Side-chain replacements in a nanobody against the S1 domain of polyribonucleotide nucleotidyltransferase

The target was the S1 motif domain of polyribonucleotide nucleotidyltransferase from Nitratidesulfovibrio vulgaris. The site spanned several strands and their neighbouring loops, and the binder was a 117-residue nanobody.

Target sequence: GKNYTGKVRKVLEIGAIVEILPNLEALVHISQLDTNRVEQASDVARLGEDMVVKVIEINGDRIRASRKAVLLEEQ

Starting nanobody: EVQLVESGGGLVQPGGSLTLSCAASGFTSPIDIMAWYRQAPGKKRELVAYIDDDGETDYMKSVKGRFTISRDNAKNSVYLQMNSLRAEDTAVYYCAALVFYDMEDYWGQGTLVTVSS

Structure prediction before any mutation:
Amino acid sequence: GKNYTGKVRKVLEIGAIVEILPNLEALVHISQLDTNRVEQASDVARLGEDMVVKVIEINGDRIRASRKAVLLEEQ
Amino acid sequence: EVQLVESGGGLVQPGGSLTLSCAASGFTSPIDIMAWYRQAPGKKRELVAYIDDDGETDYMKSVKGRFTISRDNAKNSVYLQMNSLRAEDTAVYYCAALVFYDMEDYWGQGTLVTVSS
Repeated sequence: GKNYTGKVRKVLEIGAIVEILPNLEALVHISQLDTNRVEQASDVARLGEDMVVKVIEINGDRIRASRKAVLLEEQ
Repeated sequence: EVQLVESGGGLVQPGGSLTLSCAASGFTSPIDIMAWYRQAPGKKRELVAYIDDDGETDYMKSVKGRFTISRDNAKNSVYLQMNSLRAEDTAVYYCAALVFYDMEDYWGQGTLVTVSS
């Protein structure tokens, strides 16, 4: 449930991989990238840029995060 | 070699139903998210629905209540049940899979759905 300023490490079409801590990556699914619908992740995510995300799920060593959740808090 | 193969497309009248299937093979890591996209001629590809490995789903607004995505982890397959079809649902439907450990997404070749009287 915490917010992290992560760095976008890879931009896929249905999601982005964001390094939220050294050697710790989280998946941001395309539905979690923006409050508006996003048709492809590259419309809002750019390799090497910072992205503030909230961890929404940890499943073993897979971490899911949401930029949408952060943006909704800021509204 | 990883593959996603869609099936179930075809011609159907407005108000009708179709079930799309997507079979995934060759994957050695768990698939984190499976999704259906669609693209109509001359339009941008759009996310129709997704389902994650915990079974959580989401849908685009225009299909919510009419389409249902489901997943069979034992068969490594995803399905899209499409009910109450409308002309605007006409598109090529693509299956997509995101594998976190590969840091990659994968795509099928697409299956055509035509809704016309």

Numbering is sequential along each chain, with no antibody scheme. On the target, the site included hydrophobic L12, I14, I17 and L27, polar H29 and S31, basic K10, R37, R62 and R64, and acidic E13, E25 and D61. All structures were computer models, and the effects on binding were predicted from them, not measured. Each trial was built on and compared with the reference, meaning the best design so far, initially the starting nanobody.

Trial 1, Y101L in CDR3, left predicted binding about unchanged, so it was not kept. The tyrosine had rested against target D61 and R62 and hydrogen-bonded to D61. Leucine kept the packing without the bond, suggesting that the bond contributed little.

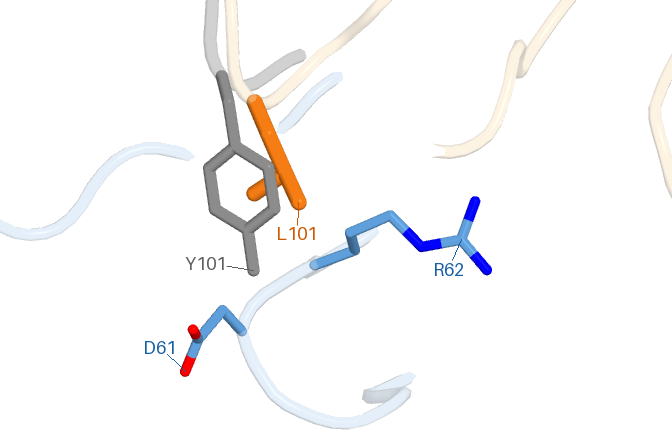
Y101L beside target D61 and R62, with the old side chain in gray, the new one in orange and target residues in blue. Only one of the repeated predictions is pictured each time, with dashes for its possible hydrogen bonds; some don't hold up in repeat predictions, and the text doesn't count them.

Trial 2 paired A97V with L98F in CDR3 and scored about level with the reference, which stayed in place. Neither residue at 97 engaged the target much. F98 kept leucine's contacts with target L12, I14 and L27 and added I17, but binder F100 lost target I17, E25 and A26. The gains and losses may have cancelled.

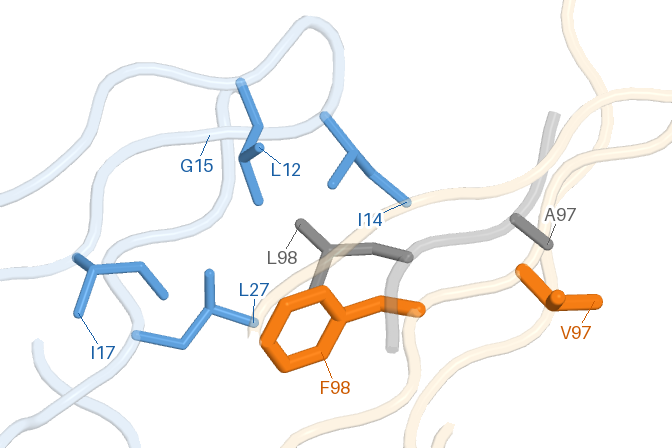
A97V and L98F near target L12, I14, I17 and L27.

In trial 3, L98W reduced predicted binding. Leucine had fitted among target L12, I14 and L27, whereas the tryptophan variant could not be placed reliably. Its double ring was probably too large for that patch.

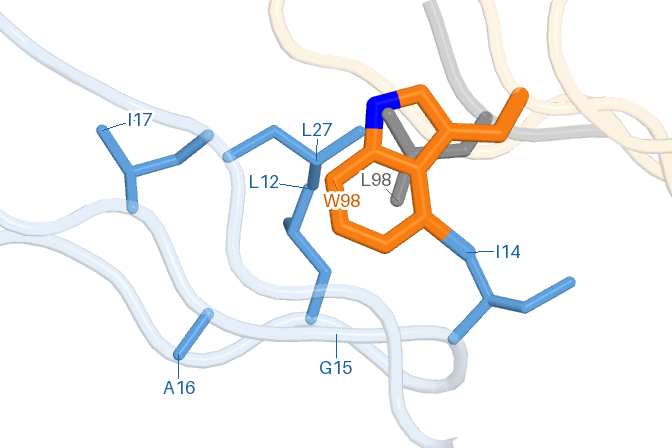
L98W among target L12, I14, I17 and L27.

Trial 4 combined Y101L with D105Q in CDR3, and predicted affinity increased. Glutamine kept aspartate's hydrogen bonds to the backbone of target E13 and I14 and added packing against L12. Binder L47 and Y50 also met target I14, while binder Y37 lost it. Since Y101L alone had been neutral, D105Q was the likely cause, perhaps because it removed a negative charge beside target E13. Both replacements entered the reference.

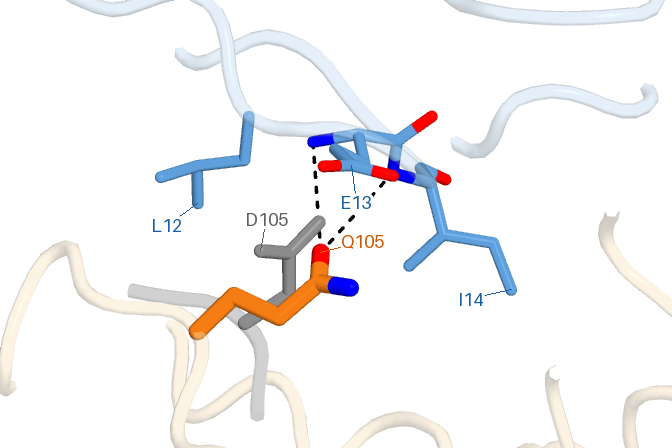
D105Q beside target L12, E13 and I14.

Trial 5, D32M in CDR1, scored far below the new reference. The aspartate had touched target L27 and formed a salt bridge with R62. The variant gave no dependable model, but methionine cannot supply that charge pairing, which may explain the loss.

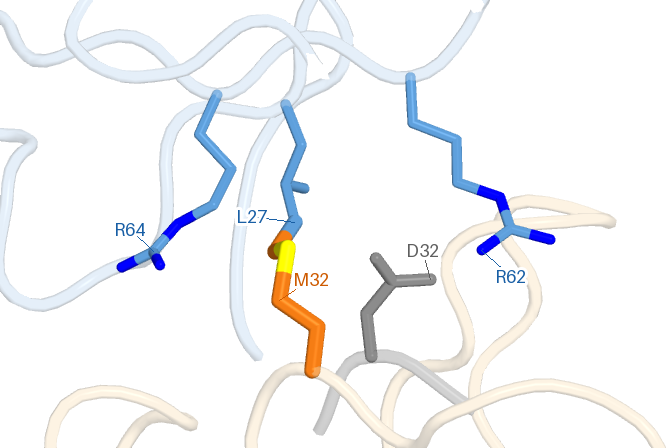
D32M near target L27, R62 and R64.

With I33W in CDR1, trial 6, predicted affinity decreased sharply. Isoleucine had sat against target I14 and H29. The variant's binding geometry was uncertain, so crowding by the larger ring is only an inference.

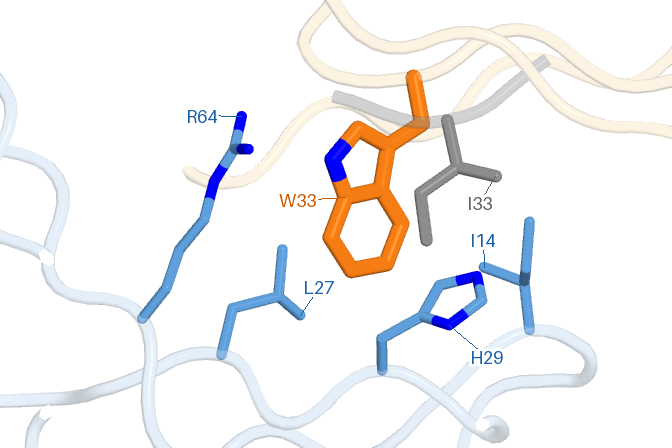
I33W near target I14, L27, H29 and R64.

Trial 7 made Y59P in CDR2 and F100Y in CDR3, and predicted binding was reduced. Position 59 only grazed target R37 before and after. Y100 gained a hydrogen bond to the backbone of target E25 but lost phenylalanine's contact with I17. The hydroxyl may have shifted the ring, or proline may have strained the binder's backbone.

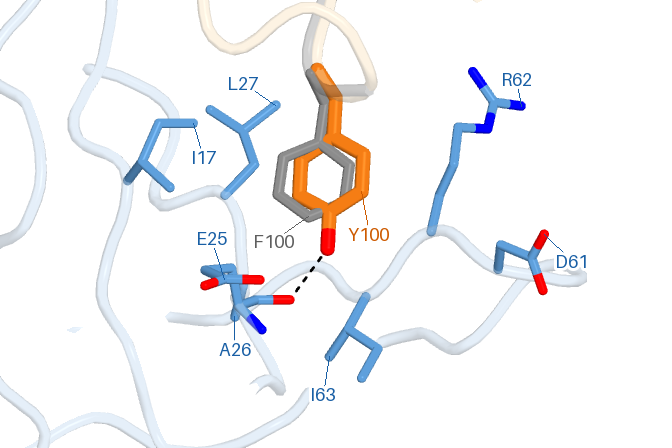
F100Y among target I17, E25, A26, L27 and R62.

Trial 8, M103Q with Q105F in CDR3, greatly reduced predicted binding, and no trustworthy complex emerged. M103 had packed against target K10 and I17, while Q105 had hydrogen-bonded to the backbone of target E13 and I14. A phenylalanine side chain cannot make those bonds, although either replacement could have been responsible.

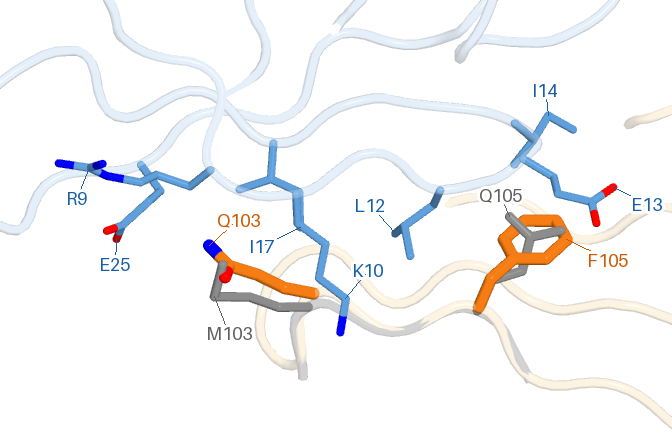
M103Q and Q105F overlaid on the reference pose, near target K10, L12, E13, I14 and I17.

In trial 9, the CDR2 pair Y50F and D58E scored far below the reference. Y50 had lain against target I14, H29, I30 and S31, and D58 had formed a salt bridge with target R37. The variant had no reliable placement, and the old contacts do not explain why such conservative replacements cost so much.

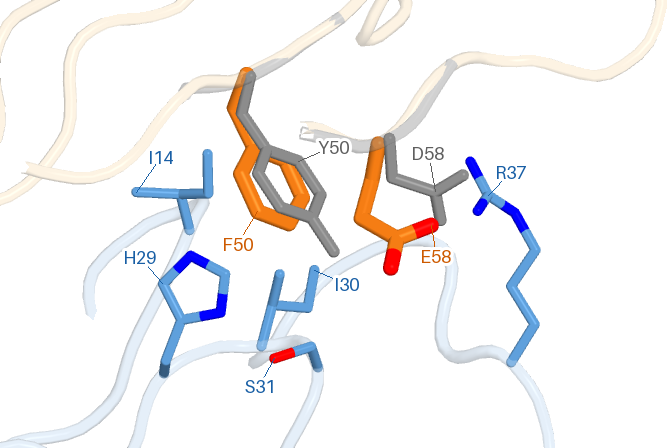
Y50F and D58E overlaid on the reference pose, near target I14, H29, S31 and R37.

Trial 10 combined D32S with F100L, and predicted affinity decreased steeply. The pair removed both a charge facing target R62 and a ring spanning target I17, E25, A26, L27 and R62. Either loss could have mattered, and the new contacts could not be established.

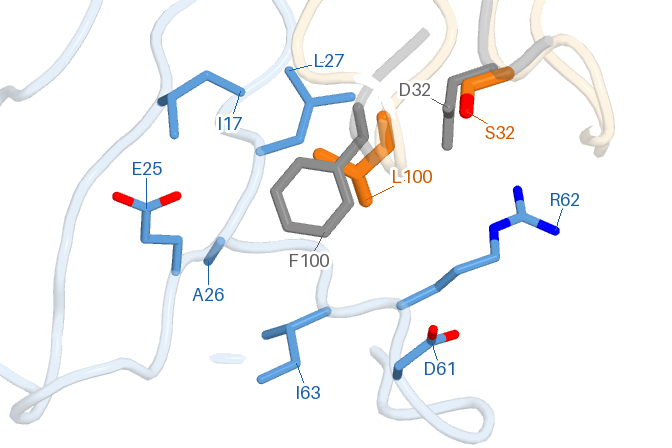
D32S and F100L with target I17, E25, L27 and R62.

D32Y, in trial 11, strongly reduced predicted binding and left the pose unresolved. Methionine, serine and tyrosine differ widely in shape, yet all lack the charge to pair with target R62. That pointed to a need for the acid, although serine was never tried alone.

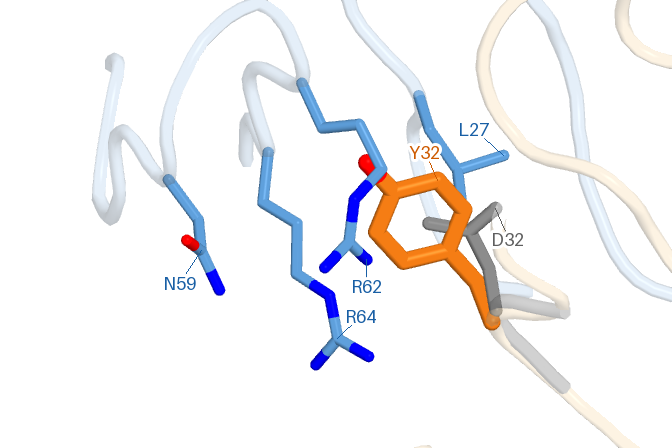
D32Y overlaid on the reference pose, near target L27, R62 and R64.

Trial 12, L101E with D102E in CDR3, scored far below the reference. L101 had packed against target D61 and R62, whereas D102 had no consistent partner. Placing an acid beside target D61 may have caused repulsion, but the model was too uncertain to show it.

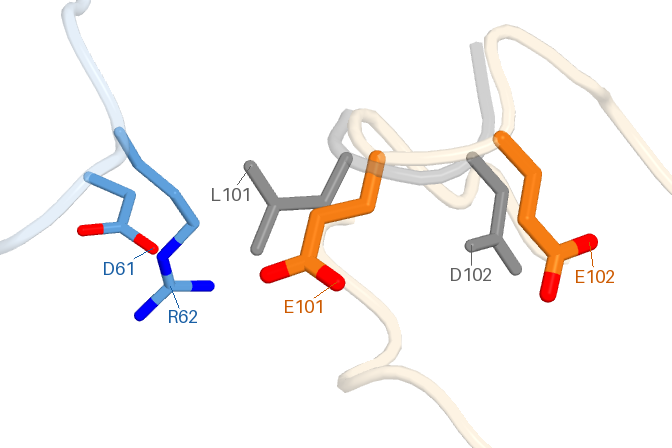
L101E and D102E near target D61 and R62.

In trial 13, Q105E decreased predicted affinity. Glutamate kept the hydrogen bonds to the backbone of target E13 and I14 but no longer packed against I14. Because glutamate and glutamine are nearly the same shape, the negative charge beside target E13 was the likely problem.

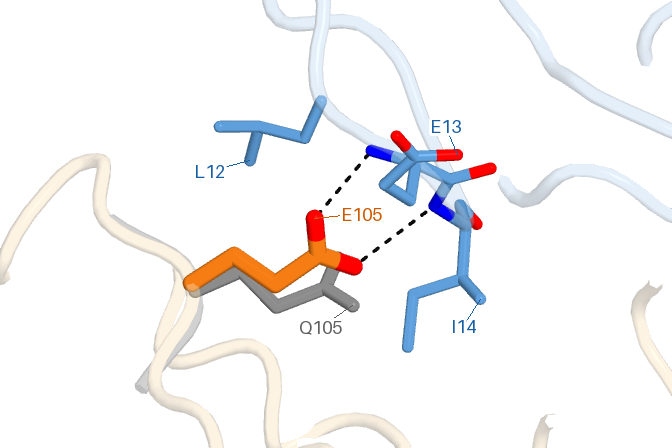
Q105E beside target L12, E13 and I14.

Trial 14, L98P, brought a large reduction in predicted binding, with no credible bound arrangement. Proline probably could not reach across target L12, I14 and L27 as leucine had, and it may also have distorted the base of CDR3.

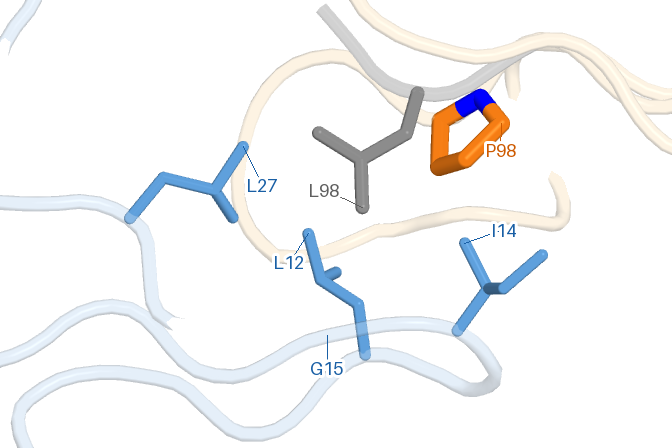
L98P overlaid on the reference pose, near target L12, I14, G15 and L27.

Trial 15, D53S in CDR2, scored below the reference. Aspartate had formed salt bridges with target R62 and R64, while serine only brushed R62. This basic patch appeared to favor an acid here as well.

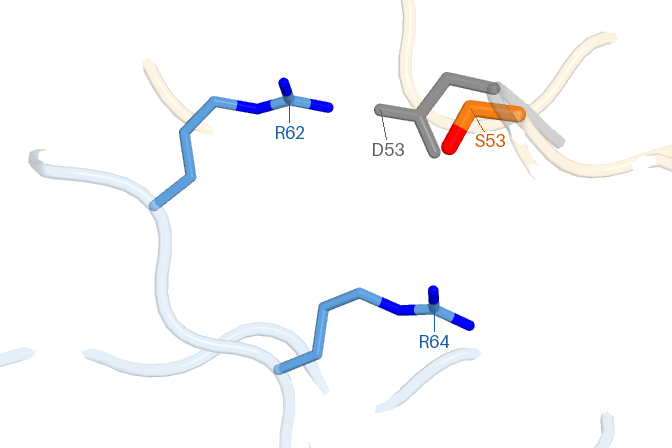
D53S beside target R62 and R64.

Trial 16 joined D52A in CDR2 with M103R in CDR3, and predicted binding improved. Alanine gave up a salt bridge with target R64 and only skimmed H29. Arginine kept methionine's backbone hydrogen bond to target K10 and its packing against I17, lost the packing against K10, and added a salt bridge with E25. Elsewhere, binder E56 gained a hydrogen bond to target S31, and binder D54 no longer sat near the like charge of target E57. Better charge matching was a plausible reason, but neither replacement was tested alone. Both were carried forward.

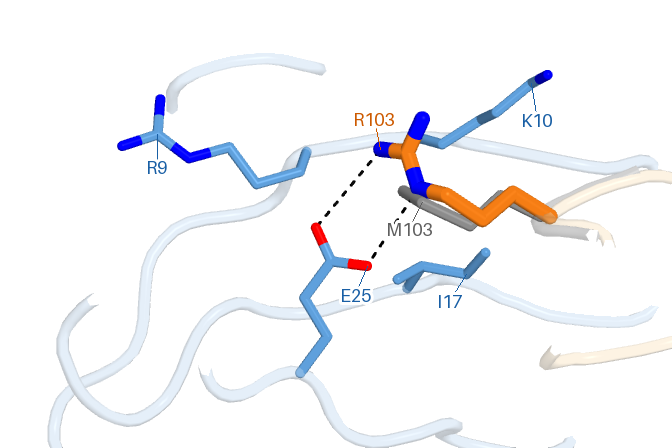
M103R near target R9, K10, I17 and E25.

In trial 17, Q105I scored far below this updated reference. Isoleucine retained only the packing against target I14, losing L12, E13 and the hydrogen bonds to the loop's backbone. Being uncharged was apparently not enough without a group able to make those bonds.

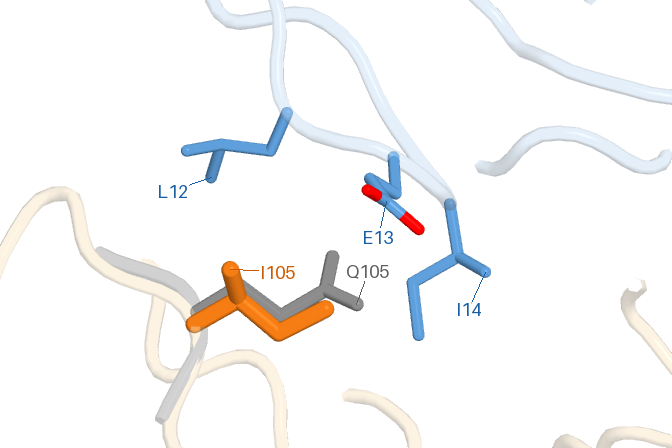
Q105I beside target L12, E13 and I14.

Trial 18 paired E56D in CDR2 with Q105E, and predicted affinity decreased. D56 preserved the hydrogen bond to target S31, while E105 again kept its hydrogen bonds but lost packing against target I14. Given trial 13, Q105E could account for the result, leaving the effect of E56D unknown.

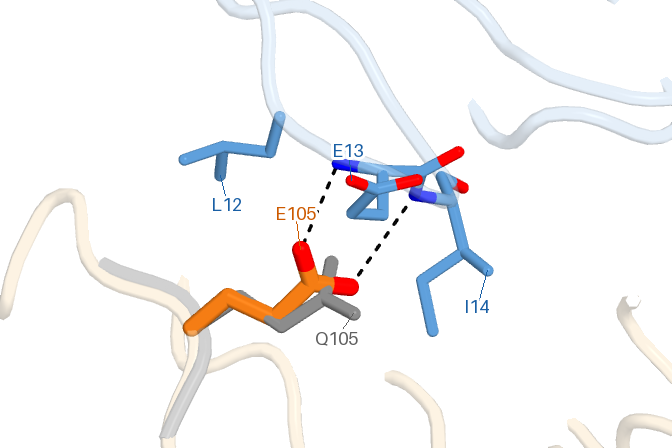
Q105E with target L12, E13 and I14.

Trial 19, I33L, improved predicted binding and became the reference. Leucine touched target I14 and H29 just as isoleucine had, so the contacts do not explain the gain. Its different branching may have fitted more comfortably.

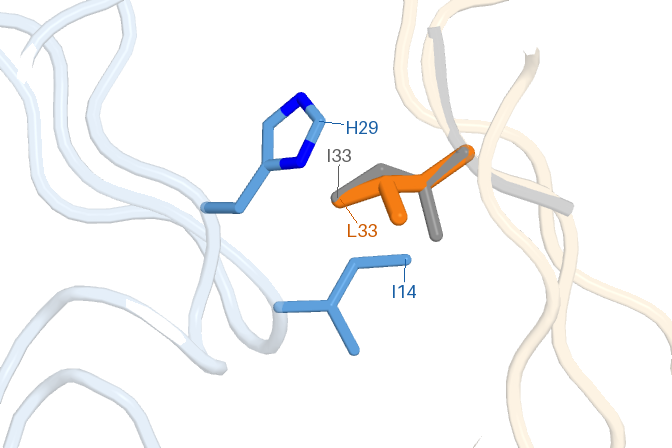
I33L beside target I14 and H29.

That variant was the best overall. It carried I33L, D52A, Y101L, M103R and D105Q, scored far above the starting nanobody, and had a confidently modelled interface.

Final nanobody: EVQLVESGGGLVQPGGSLTLSCAASGFTSPIDLMAWYRQAPGKKRELVAYIADDGETDYMKSVKGRFTISRDNAKNSVYLQMNSLRAEDTAVYYCAALVFLDREQYWGQGTLVTVSS

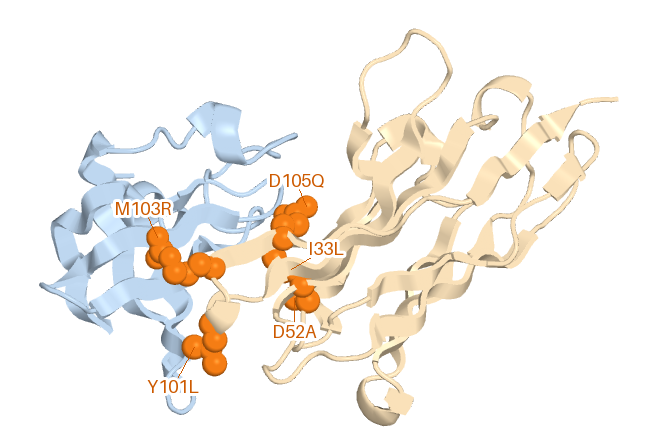
The final complex, with the target in pale blue, the binder in pale orange and the side chains that differ from the start as orange spheres.

For this target, the predictions favored a closely fitted hydrophobic centre. Binder L98 covered target L12, I14, G15 and L27, binder F100 lay across the strands from target I17 to R62, and binder L33 met target I14 and H29. Framework Y37 and L47 also packed around target I14, and binder Y50 rested on target I30 and S31. At binder position 101, either leucine or tyrosine served.

Around that centre, the favored design matched the local charge. Binder D32, D53 and D54 faced the target's R62 and R64 patch, although the acid at binder position 52 was dispensable alongside M103R. Binder D58, R103 and E104 paired with target R37, E25 and K10, respectively. Binder position 105 did best as glutamine, a neutral side chain able to hydrogen-bond to the backbone of target E13 and I14.

On the binder, the predictions argued against removing the acid at 32 or 53, putting tryptophan at 33 or 98, putting proline at 98, and using an acidic or purely hydrophobic side chain at 105. Y50F, F100Y, F100L and L101E also warrant caution, though each reduced predicted binding only in a trial that included a second replacement.